# A helical minibinder against an Apea-like HEPN domain

This site posed the problem of covering a long, mostly helical surface on which tryptophans and aliphatic side chains lay among charged ones. A binder had to bury the nonpolar groups without stranding the charges beside them. The target was an Apea-like HEPN domain-containing protein from Mycobacteriales, and the binder was a 70-residue, three-helix miniprotein. All structures and binding effects were computed, with a model scoring each interface, and none was measured.

Target sequence: MTTVEVELINIAVAIEYWVGACKKDSGSRPQWTKVKNRGYAELLAMHVGSEFREFVGGDECKWARLFWDRYTALKHDPLVSYDSYEISTLMRSGRILLMCALLNRVAGSKEPTRWICQSTQFYGLGERIQDLMASKPKLFRR

Starting binder: SKKSEIEEKLFDIALKGVDLIGKIAAAAKKKDGDDDDDTIIKKILKPIPPKLPEIIKQFFKSWAEKKKKK

Structure prediction before any mutation:
């Protein structure tokens, strides 16, 4: 298992923990518990603000399903191999998602999501993830 | 510039905060559940200097106000 694959797994575990903790805090809005069958990354991506949706190409649910599919596959079979560029792109965008969530909570608004996702520092990553999403016209289902 | 330095510090804080979430998650996994009364926000903010959350709030409030003037 490569370093970037380990980092993706770590980001996914952190997303799961953050969302789970938000559900436990009672003060979290019912949106954490209302949406049946939505994954942790999908819930968080919908929560942080629409600028993250734009950052990943307009369909944060498609992004979240791909992210979680890769996490699940790597977790289940550590010998499975994916393109390192794809895994790095997903890992880095998942890290952005958590950065947005954390700063939003500290700031008490979604302005940090707008600030991060519109930062020139991340234009290259934004283009990469948008291209990746366009190359996957149908998200995987069983 | 001073604004660029502040922004880089904010990104660094966010990155370090994400690392902390991962460490807290790993620790919770080891304890086979959560038997601590502290919320996740309290746990994450505990190592952060007490004035830093207010600095972050004021930065984003000011940034948002500048956007509204356009």
């Amino acid at each position: 298992m490569t370093t970037v694959e380990v980092e993706l797994i770590n980001i996914a575990v952190a997303i799961e923990y953050w969302v789970g903790a938000c559900k436990k805090d009672s003060g979290s809005r019912p949106q954490w518990t209302k949406v049946k069958n939505r994954g942790y990354a999908e819930l968080l991506a919908m929560h942080v603000g629409s600028e993250f949706r734009e950052f990943v190409g307009g369909d944060e649910c498609k992004w979240a399903r791909l992210f979680w599919d890769r996490y699940t596959a790597l977790k289940h079979d550590p010998l499975v191999s994916y393109d390192s560029y794809e895994i790095s792109t997903l890992m880095r965008s998942g890290r952005i998602l958590l950065m947005c969530a954390l700063l939003n909570r500290v700031a008490g608004s979604k302005e940090p999501t707008r600030w991060i996702c519109q930062s020139t520092q991340f234009y290259g990553l934004g283009e990469r993830i948008q291209d990746l999403m366009a190359s996957k016209p149908k998200l995987f289902r069983r | 510039s001073k604004k660029s330095e502040i922004e880089e510090k904010l990104f660094d804080i966010a990155l370090k905060g994400v690392d902390l979430i991962g460490k807290i998650a790993a620790a919770a996994k080891k304890k086979d559940g959560d038997d601590d009364d502290d919320t996740i926000i309290k746990k994450i903010l505990k190592p952060i200097p007490p004035k830093l959350p207010e600095i972050i709030k004021q930065f984003f409030k000011s940034w948002a106000e500048k956007k509204k003037k356009k």

Binder helix 1 ran from the target's Trp115, past Met99, to Tyr17. Helix 2 lay against target Trp18 and Leu102, and helix 3 led from target Val106 back to Trp115. Each mutant carried two binder replacements and was compared with the working design, the best one up to that point.

## Helices 1 and 3 along the nonpolar surface

F11N/F59Y left predicted binding about the same and was not kept. Phe11 had touched target Trp115, Gln121 and Phe122, whereas Asn11 only hydrogen-bonded to Gln121. On helix 3, Tyr59 preserved the contact of Phe59 with Trp115 and added a hydrogen bond. These bonds, and a new salt bridge from binder Asp37 to target Arg29, may have offset the lost packing.

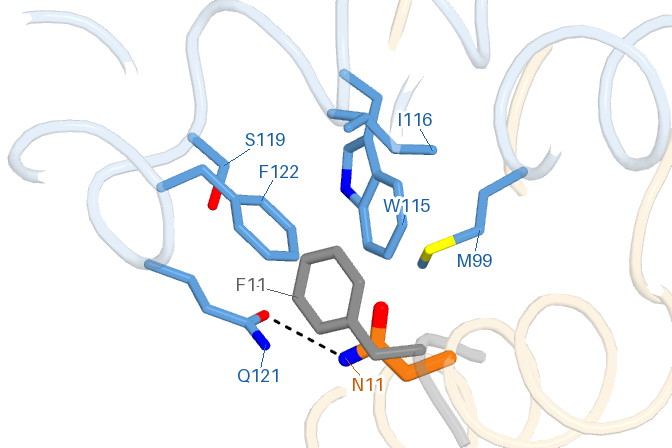
F11N near target Trp115, Gln121 and Phe122, with the old side chain gray, the new one orange and target residues blue, as in all close-ups. Throughout, dashed lines are the polar contacts of just the one model drawn; the text counts only contacts that most of the models share.

With L15F/A25V, the modelled interface deteriorated. Phe15 retained the leucine's contacts with target Arg95 and Met99 and reached Phe122, while Val25 met target Tyr17 as alanine had. Binder Ile24 and Ala28 lost Tyr17, however, suggesting that the added bulk eased this end of helix 1 away.

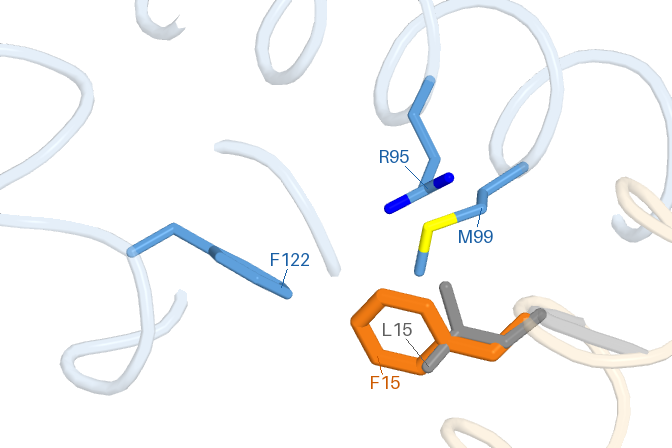
L15F with target Arg95, Met99 and Phe122.

F11G/F60H was far inferior by the score. No reliable complex was predicted, so only the old contacts could be read. Both phenylalanines had flanked target Trp115, and Phe60 had also covered target Leu103, Ala107, Glu111 and Pro112. Removing one ring and making the other polar probably cost too much burial, and glycine may have loosened helix 1.

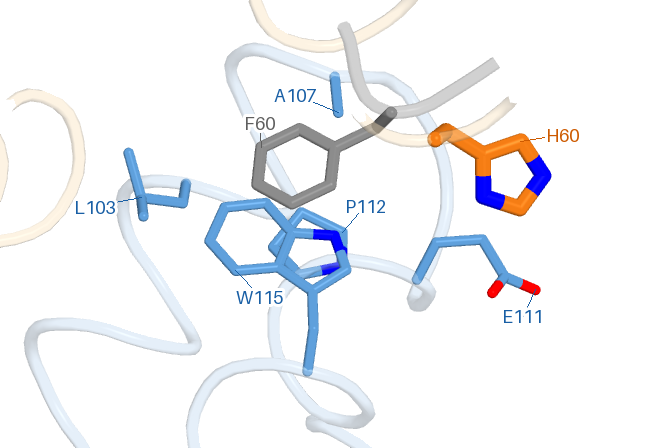
F60H with target Leu103, Ala107, Glu111, Pro112 and Trp115.

Predicted binding was weaker for I56L/F59Y. Leu56 added target Ala107 to the isoleucine's contact with Val106, and Tyr59 stayed on target Trp115, this time without a hydrogen bond. Binder Ile40 lost target Trp18 and binder Lys67 lost target Arg114, but other contacts formed, leaving no clear explanation.

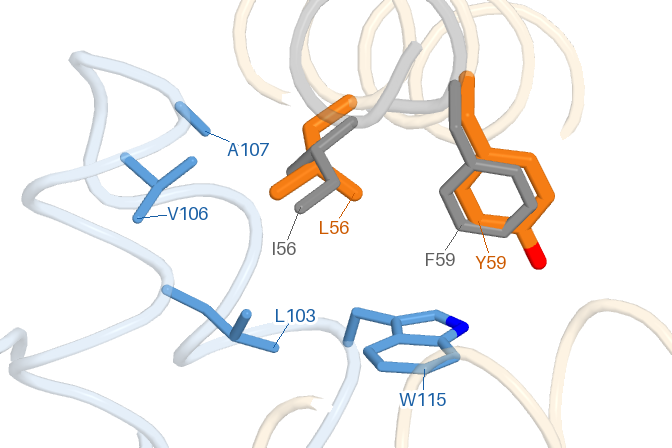
I56L/F59Y with target Leu103, Val106, Ala107 and Trp115.

V18L/G22D was predicted to bind far more weakly. Val18 had rested against target Leu98 and Met99, and Gly22 had grazed target Ala14. The model could not place the mutant with confidence. A longer side chain at 18 or a carboxylate at 22 could each have hindered the close approach of helix 1.

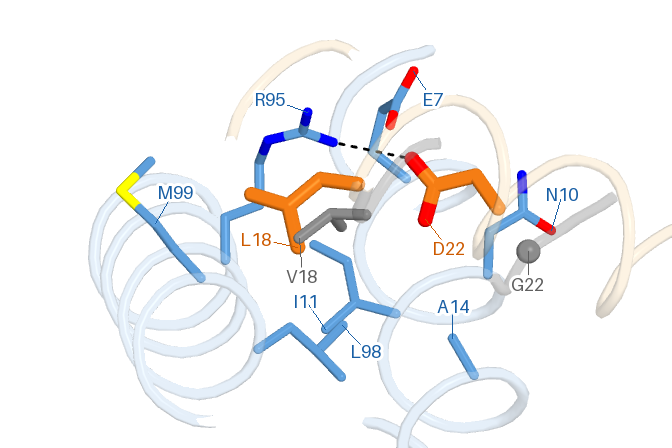
V18L/G22D with target Asn10, Ala14, Arg95, Leu98 and Met99.

## The start of helix 2 and the face of helix 3

With D37P/F60V, the modelled interface improved, and this mutant became the working design. Asp37 had made no lasting contact, but Pro37 settled against target Trp18, Ala21, Cys22, Asp25 and Arg105. Proline suits the first turn of a helix, and here it offered a nonpolar ring in place of a charge. Val60 kept only target Glu111 and Trp115 from the phenylalanine's broad footprint, while binder Glu7 gained a hydrogen bond to Trp115. The contacts pointed toward proline, though neither replacement was tested alone.

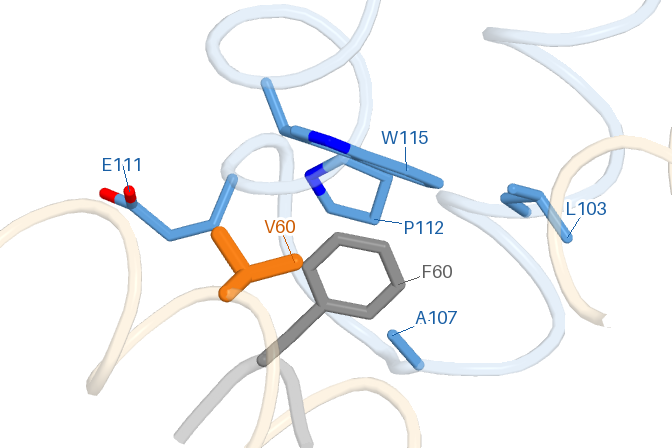
F60V with target Leu103, Ala107, Glu111, Pro112 and Trp115.

K57Y/F59K made predicted binding much weaker. Position 57 moved from target Ala107 to Val106, and Lys59 gave up the contact that Phe59 had made with target Trp115. Uncovering that indole was a plausible cost, which a new salt bridge between binder Asp19 and target Arg95 evidently did not repay.

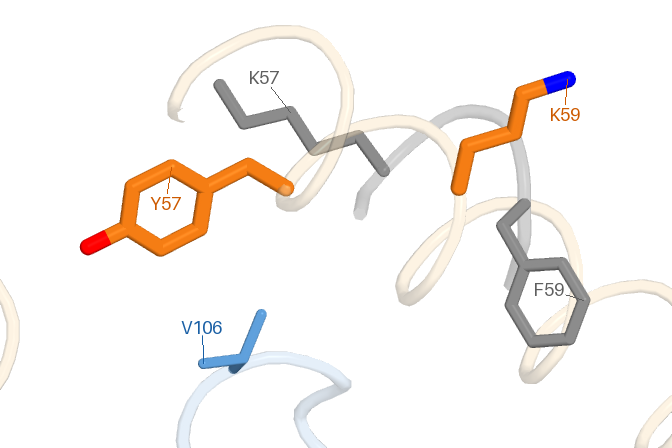
K57Y/F59K near target Val106, with the old binder laid onto the new pose.

For L15D/V60Y, the modelled interface deteriorated sharply. Asp15 formed a salt bridge and a backbone hydrogen bond with target Arg95 but lost the leucine's contact with Met99. Tyr60 extended the valine's reach to target Ala107 and Pro112. Meanwhile binder Leu52 and Pro53 left target Val106, and the bond from binder Glu7 to target Trp115 disappeared. Lost packing may have outweighed the new charge pairing.

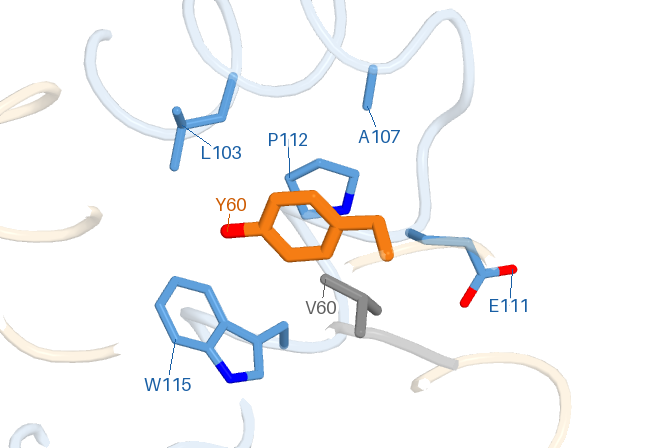
V60Y with target Leu103, Ala107, Glu111, Pro112 and Trp115.

P37D/D38E was inferior by the score. Restoring Asp37 erased the proline's contacts around target Trp18, and Glu38 failed to keep the salt bridge from Asp38 to target Arg105. Binder Gly33 also lost its backbone hydrogen bond to target Lys24. The result supported an anchoring role for the start of helix 2 without separating the two positions.

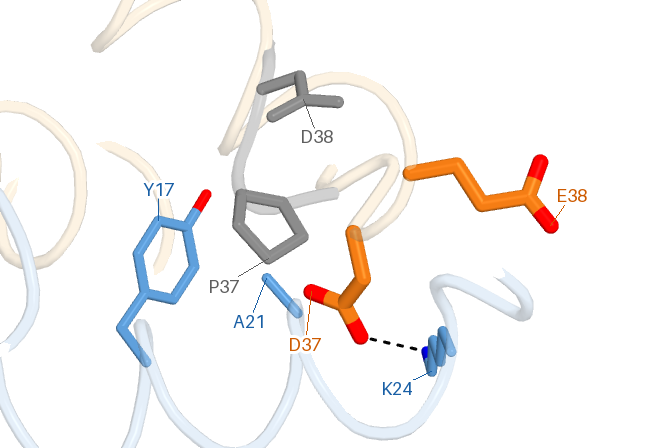
P37D/D38E near target Tyr17, Ala21 and Lys24, with the old binder laid onto the new pose.

## The inner face of helix 1 and the edges of the site

Predicted binding was far weaker with A14Y/P53F, and no dependable pose emerged. Ala14 had fitted against target Met99 and Leu103, and Pro53 against target Val106. Both small residues probably occupied spaces too tight for an aromatic ring, although either clash might have sufficed.

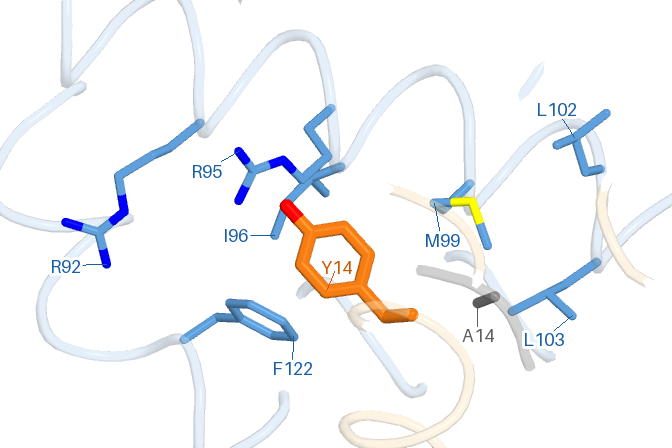
A14Y with target Arg95, Met99, Leu102, Leu103 and Phe122.

L10F/V18T was predicted to bind much more weakly. Phe10 added target Leu103 and Pro112 to the leucine's contact with Trp115. Thr18 hydrogen-bonded to target Arg95 instead of resting on Leu98 and Met99. The binder shifted, taking its Ala14 off target Met99 and Leu103. Threonine is close to valine in shape, so its polarity may have mattered, as may the bulk at 10.

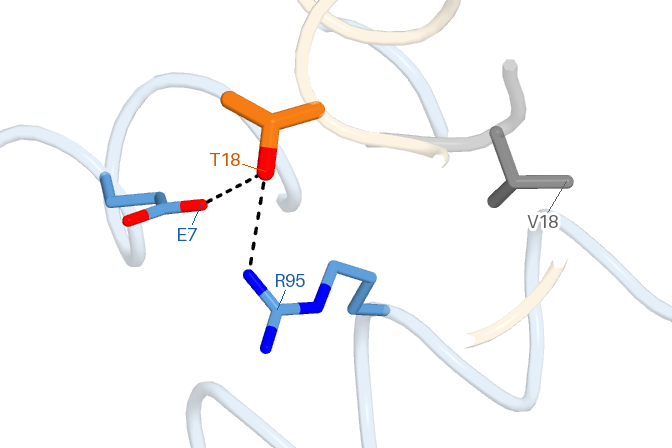
V18T near target Glu7 and Arg95, with the old binder laid onto the new pose.

G22A/K67E made no appreciable difference by the score, and the working design stood. Where glycine had skimmed target Ala14, Ala22 touched target Asn10, while Glu67 dropped the lysine's hydrogen bond to target Gln118. Either both changes mattered little or they cancelled.

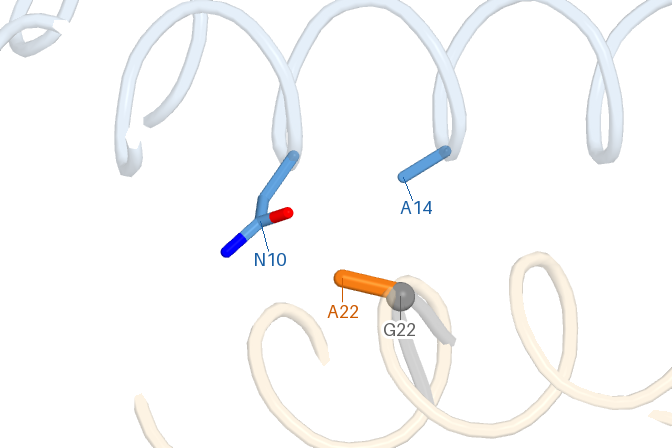
G22A with target Asn10 and Ala14.

The modelled interface deteriorated greatly with D34I/W63L. In the binder's loop, Asp34 had hardly reached target Lys24, whereas Ile34 made a backbone hydrogen bond to it and touched target Tyr17 and Ala21. Trp63 had spanned target Arg114, Trp115 and Gln118. Leu63 packed only against Trp115, with a backbone hydrogen bond to Arg114. Losing the broad indole was a likely cost, though the loop's other hydrogen bonds also rearranged.

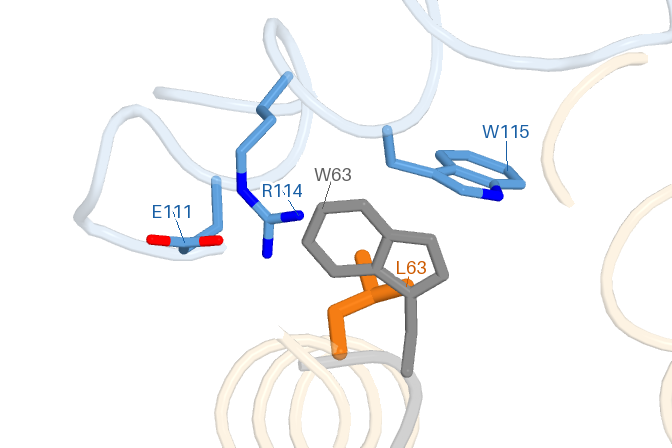
W63L near target Glu111, Arg114 and Trp115, with the old binder laid onto the new pose.

A14W/W63D was far inferior by the score. Trp14 kept target Met99, left Leu103 and reached Arg95, Ile96 and Phe122 as the binder moved. Asp63 traded the tryptophan's packing for a salt bridge to target Arg114, close to the like charge of target Glu111. The displacement was consistent with crowding at 14, perhaps compounded by the missing ring at 63.

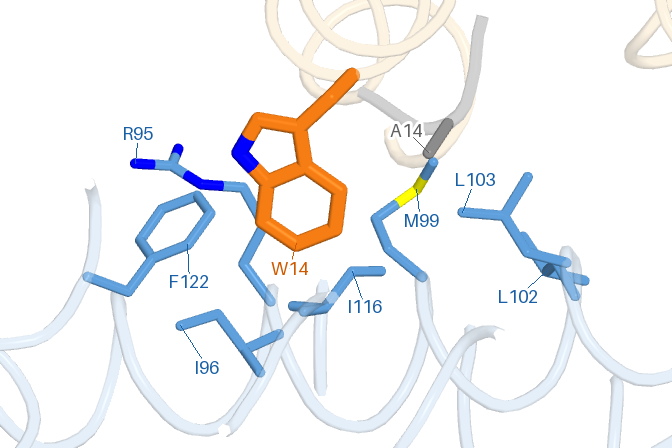
A14W with target Arg95, Ile96, Met99, Leu103 and Phe122.

## Helices 1 and 2 around target Met99 and Leu102

A25E/I44L weakened predicted binding severely, leaving no credible complex. Ala25 had lain against target Val13 and Tyr17, and Ile44 against target Leu102. Forcing a long, charged side chain into the alanine's nonpolar niche seemed the harsher change, but the leucine could not be cleared.

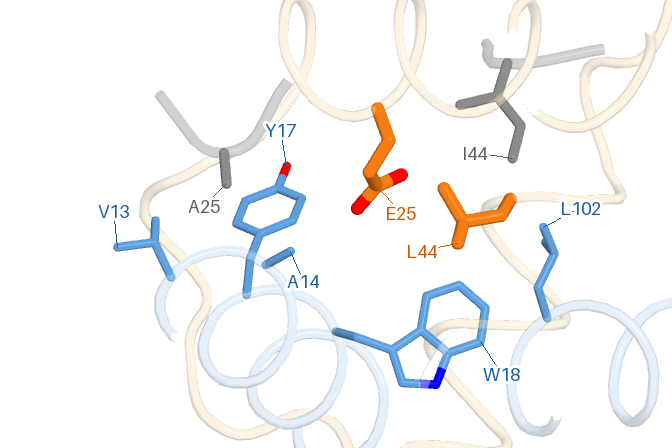
A25E/I44L laid onto the earlier design's pose, with target Val13, Tyr17, Trp18 and Leu102.

L10F/I41M was also predicted to bind far more weakly. Phe10 touched only target Trp115, as leucine had. Ile41 had bridged target Trp18, Leu102, Arg105 and Val106, but Met41 lost Leu102 and Val106, and binder Leu52 also left Val106. The branched isoleucine may have filled this junction better, although Phe10, present in both poorly scoring mutants at that position, remained suspect.

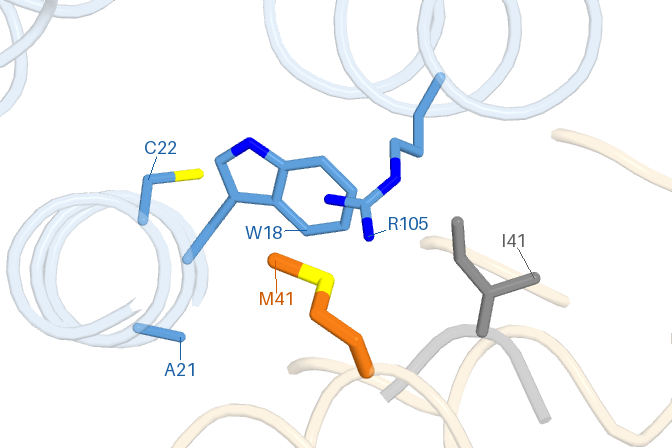
I41M near target Trp18, Ala21, Cys22 and Arg105, with the old binder laid onto the new pose.

With V18M/W63Y, the modelled interface deteriorated drastically, and the binder's placement was uncertain. Methionine lengthened the side chain facing target Leu98 and Met99, while tyrosine shrank the ring that had covered target Arg114, Trp115 and Gln118. Leucine, threonine and methionine at 18 had all accompanied large losses, suggesting a need for both small size and nonpolar character, though each had come with another replacement.

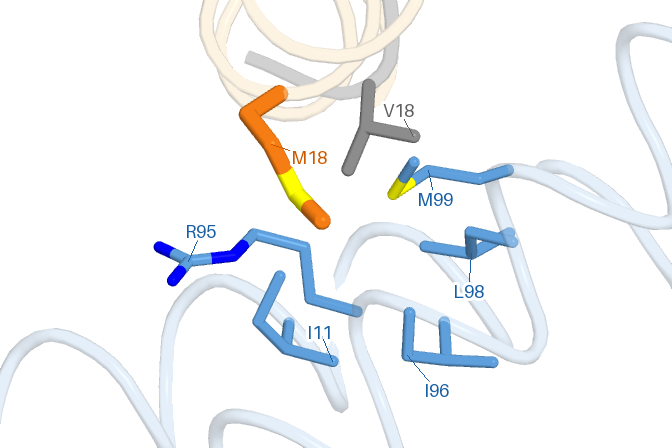
V18M laid onto the earlier design's pose, with target Ile11, Arg95, Leu98 and Met99.

Predicted binding was stronger with L15E/L45F, which became the working design. Glu15 made a salt bridge and a backbone hydrogen bond with target Arg95 while retaining the leucine's contact with Met99. Its extra methylene plausibly preserved the packing that Asp15 had lost. Binder Asp19 also paired with Arg95, and binder Asp36 no longer crowded the like charge of target Asp25. Phe45 only brushed target Val106, where Leu45 had made no persistent contact, but its contribution could not be excluded.

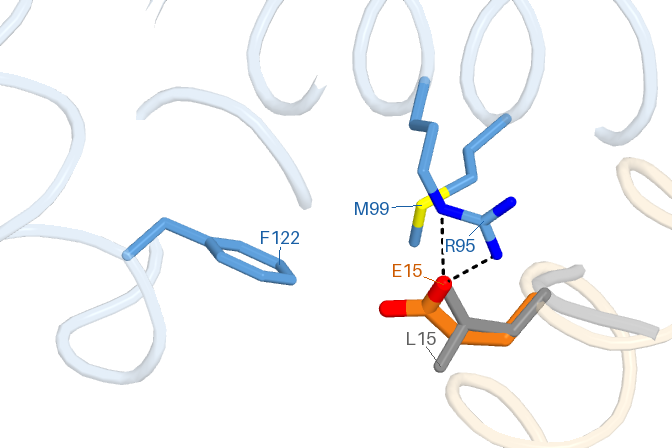
L15E with target Arg95, Met99 and Phe122.

## What the predictions favor

The best design carried L15E/D37P/L45F/F60V. It was far superior to the starting binder by the score, and its interface was predicted with confidence.

Final binder: SKKSEIEEKLFDIAEKGVDLIGKIAAAAKKKDGDDDPDTIIKKIFKPIPPKLPEIIKQFVKSWAEKKKKK

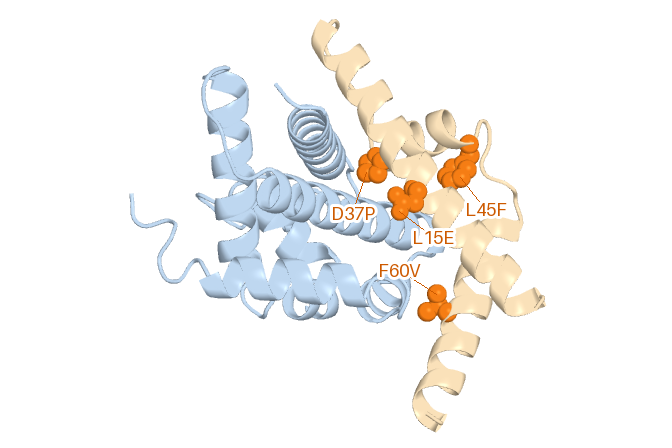
The final complex, with the target pale blue, the binder pale orange and side chains that differ from the start as orange spheres.

The predictions favored a close nonpolar fit with charge pairs at its margins, although paired replacements left each position's role an inference. Helix 1 did best with small, nonpolar Ala14, Val18 and Ala25 against the target's Leu103, Met99 and Tyr17. Beside them, Glu15 paired with target Arg95 while still covering Met99. On helix 2, compact Pro37 and branched Ile41 suited the patch around target Trp18, and Asp38 supplied a charge for target Arg105. Binder Leu10, Phe11, Phe59 and Trp63 surrounded target Trp115, with an aromatic ring favored at 59, a full indole at 63 and valine sufficient at 60.

The changes to avoid were bulk at binder positions 10, 14, 18, 25 and 53, polar groups at 18 or 25, and salt bridges gained at the expense of nonpolar packing.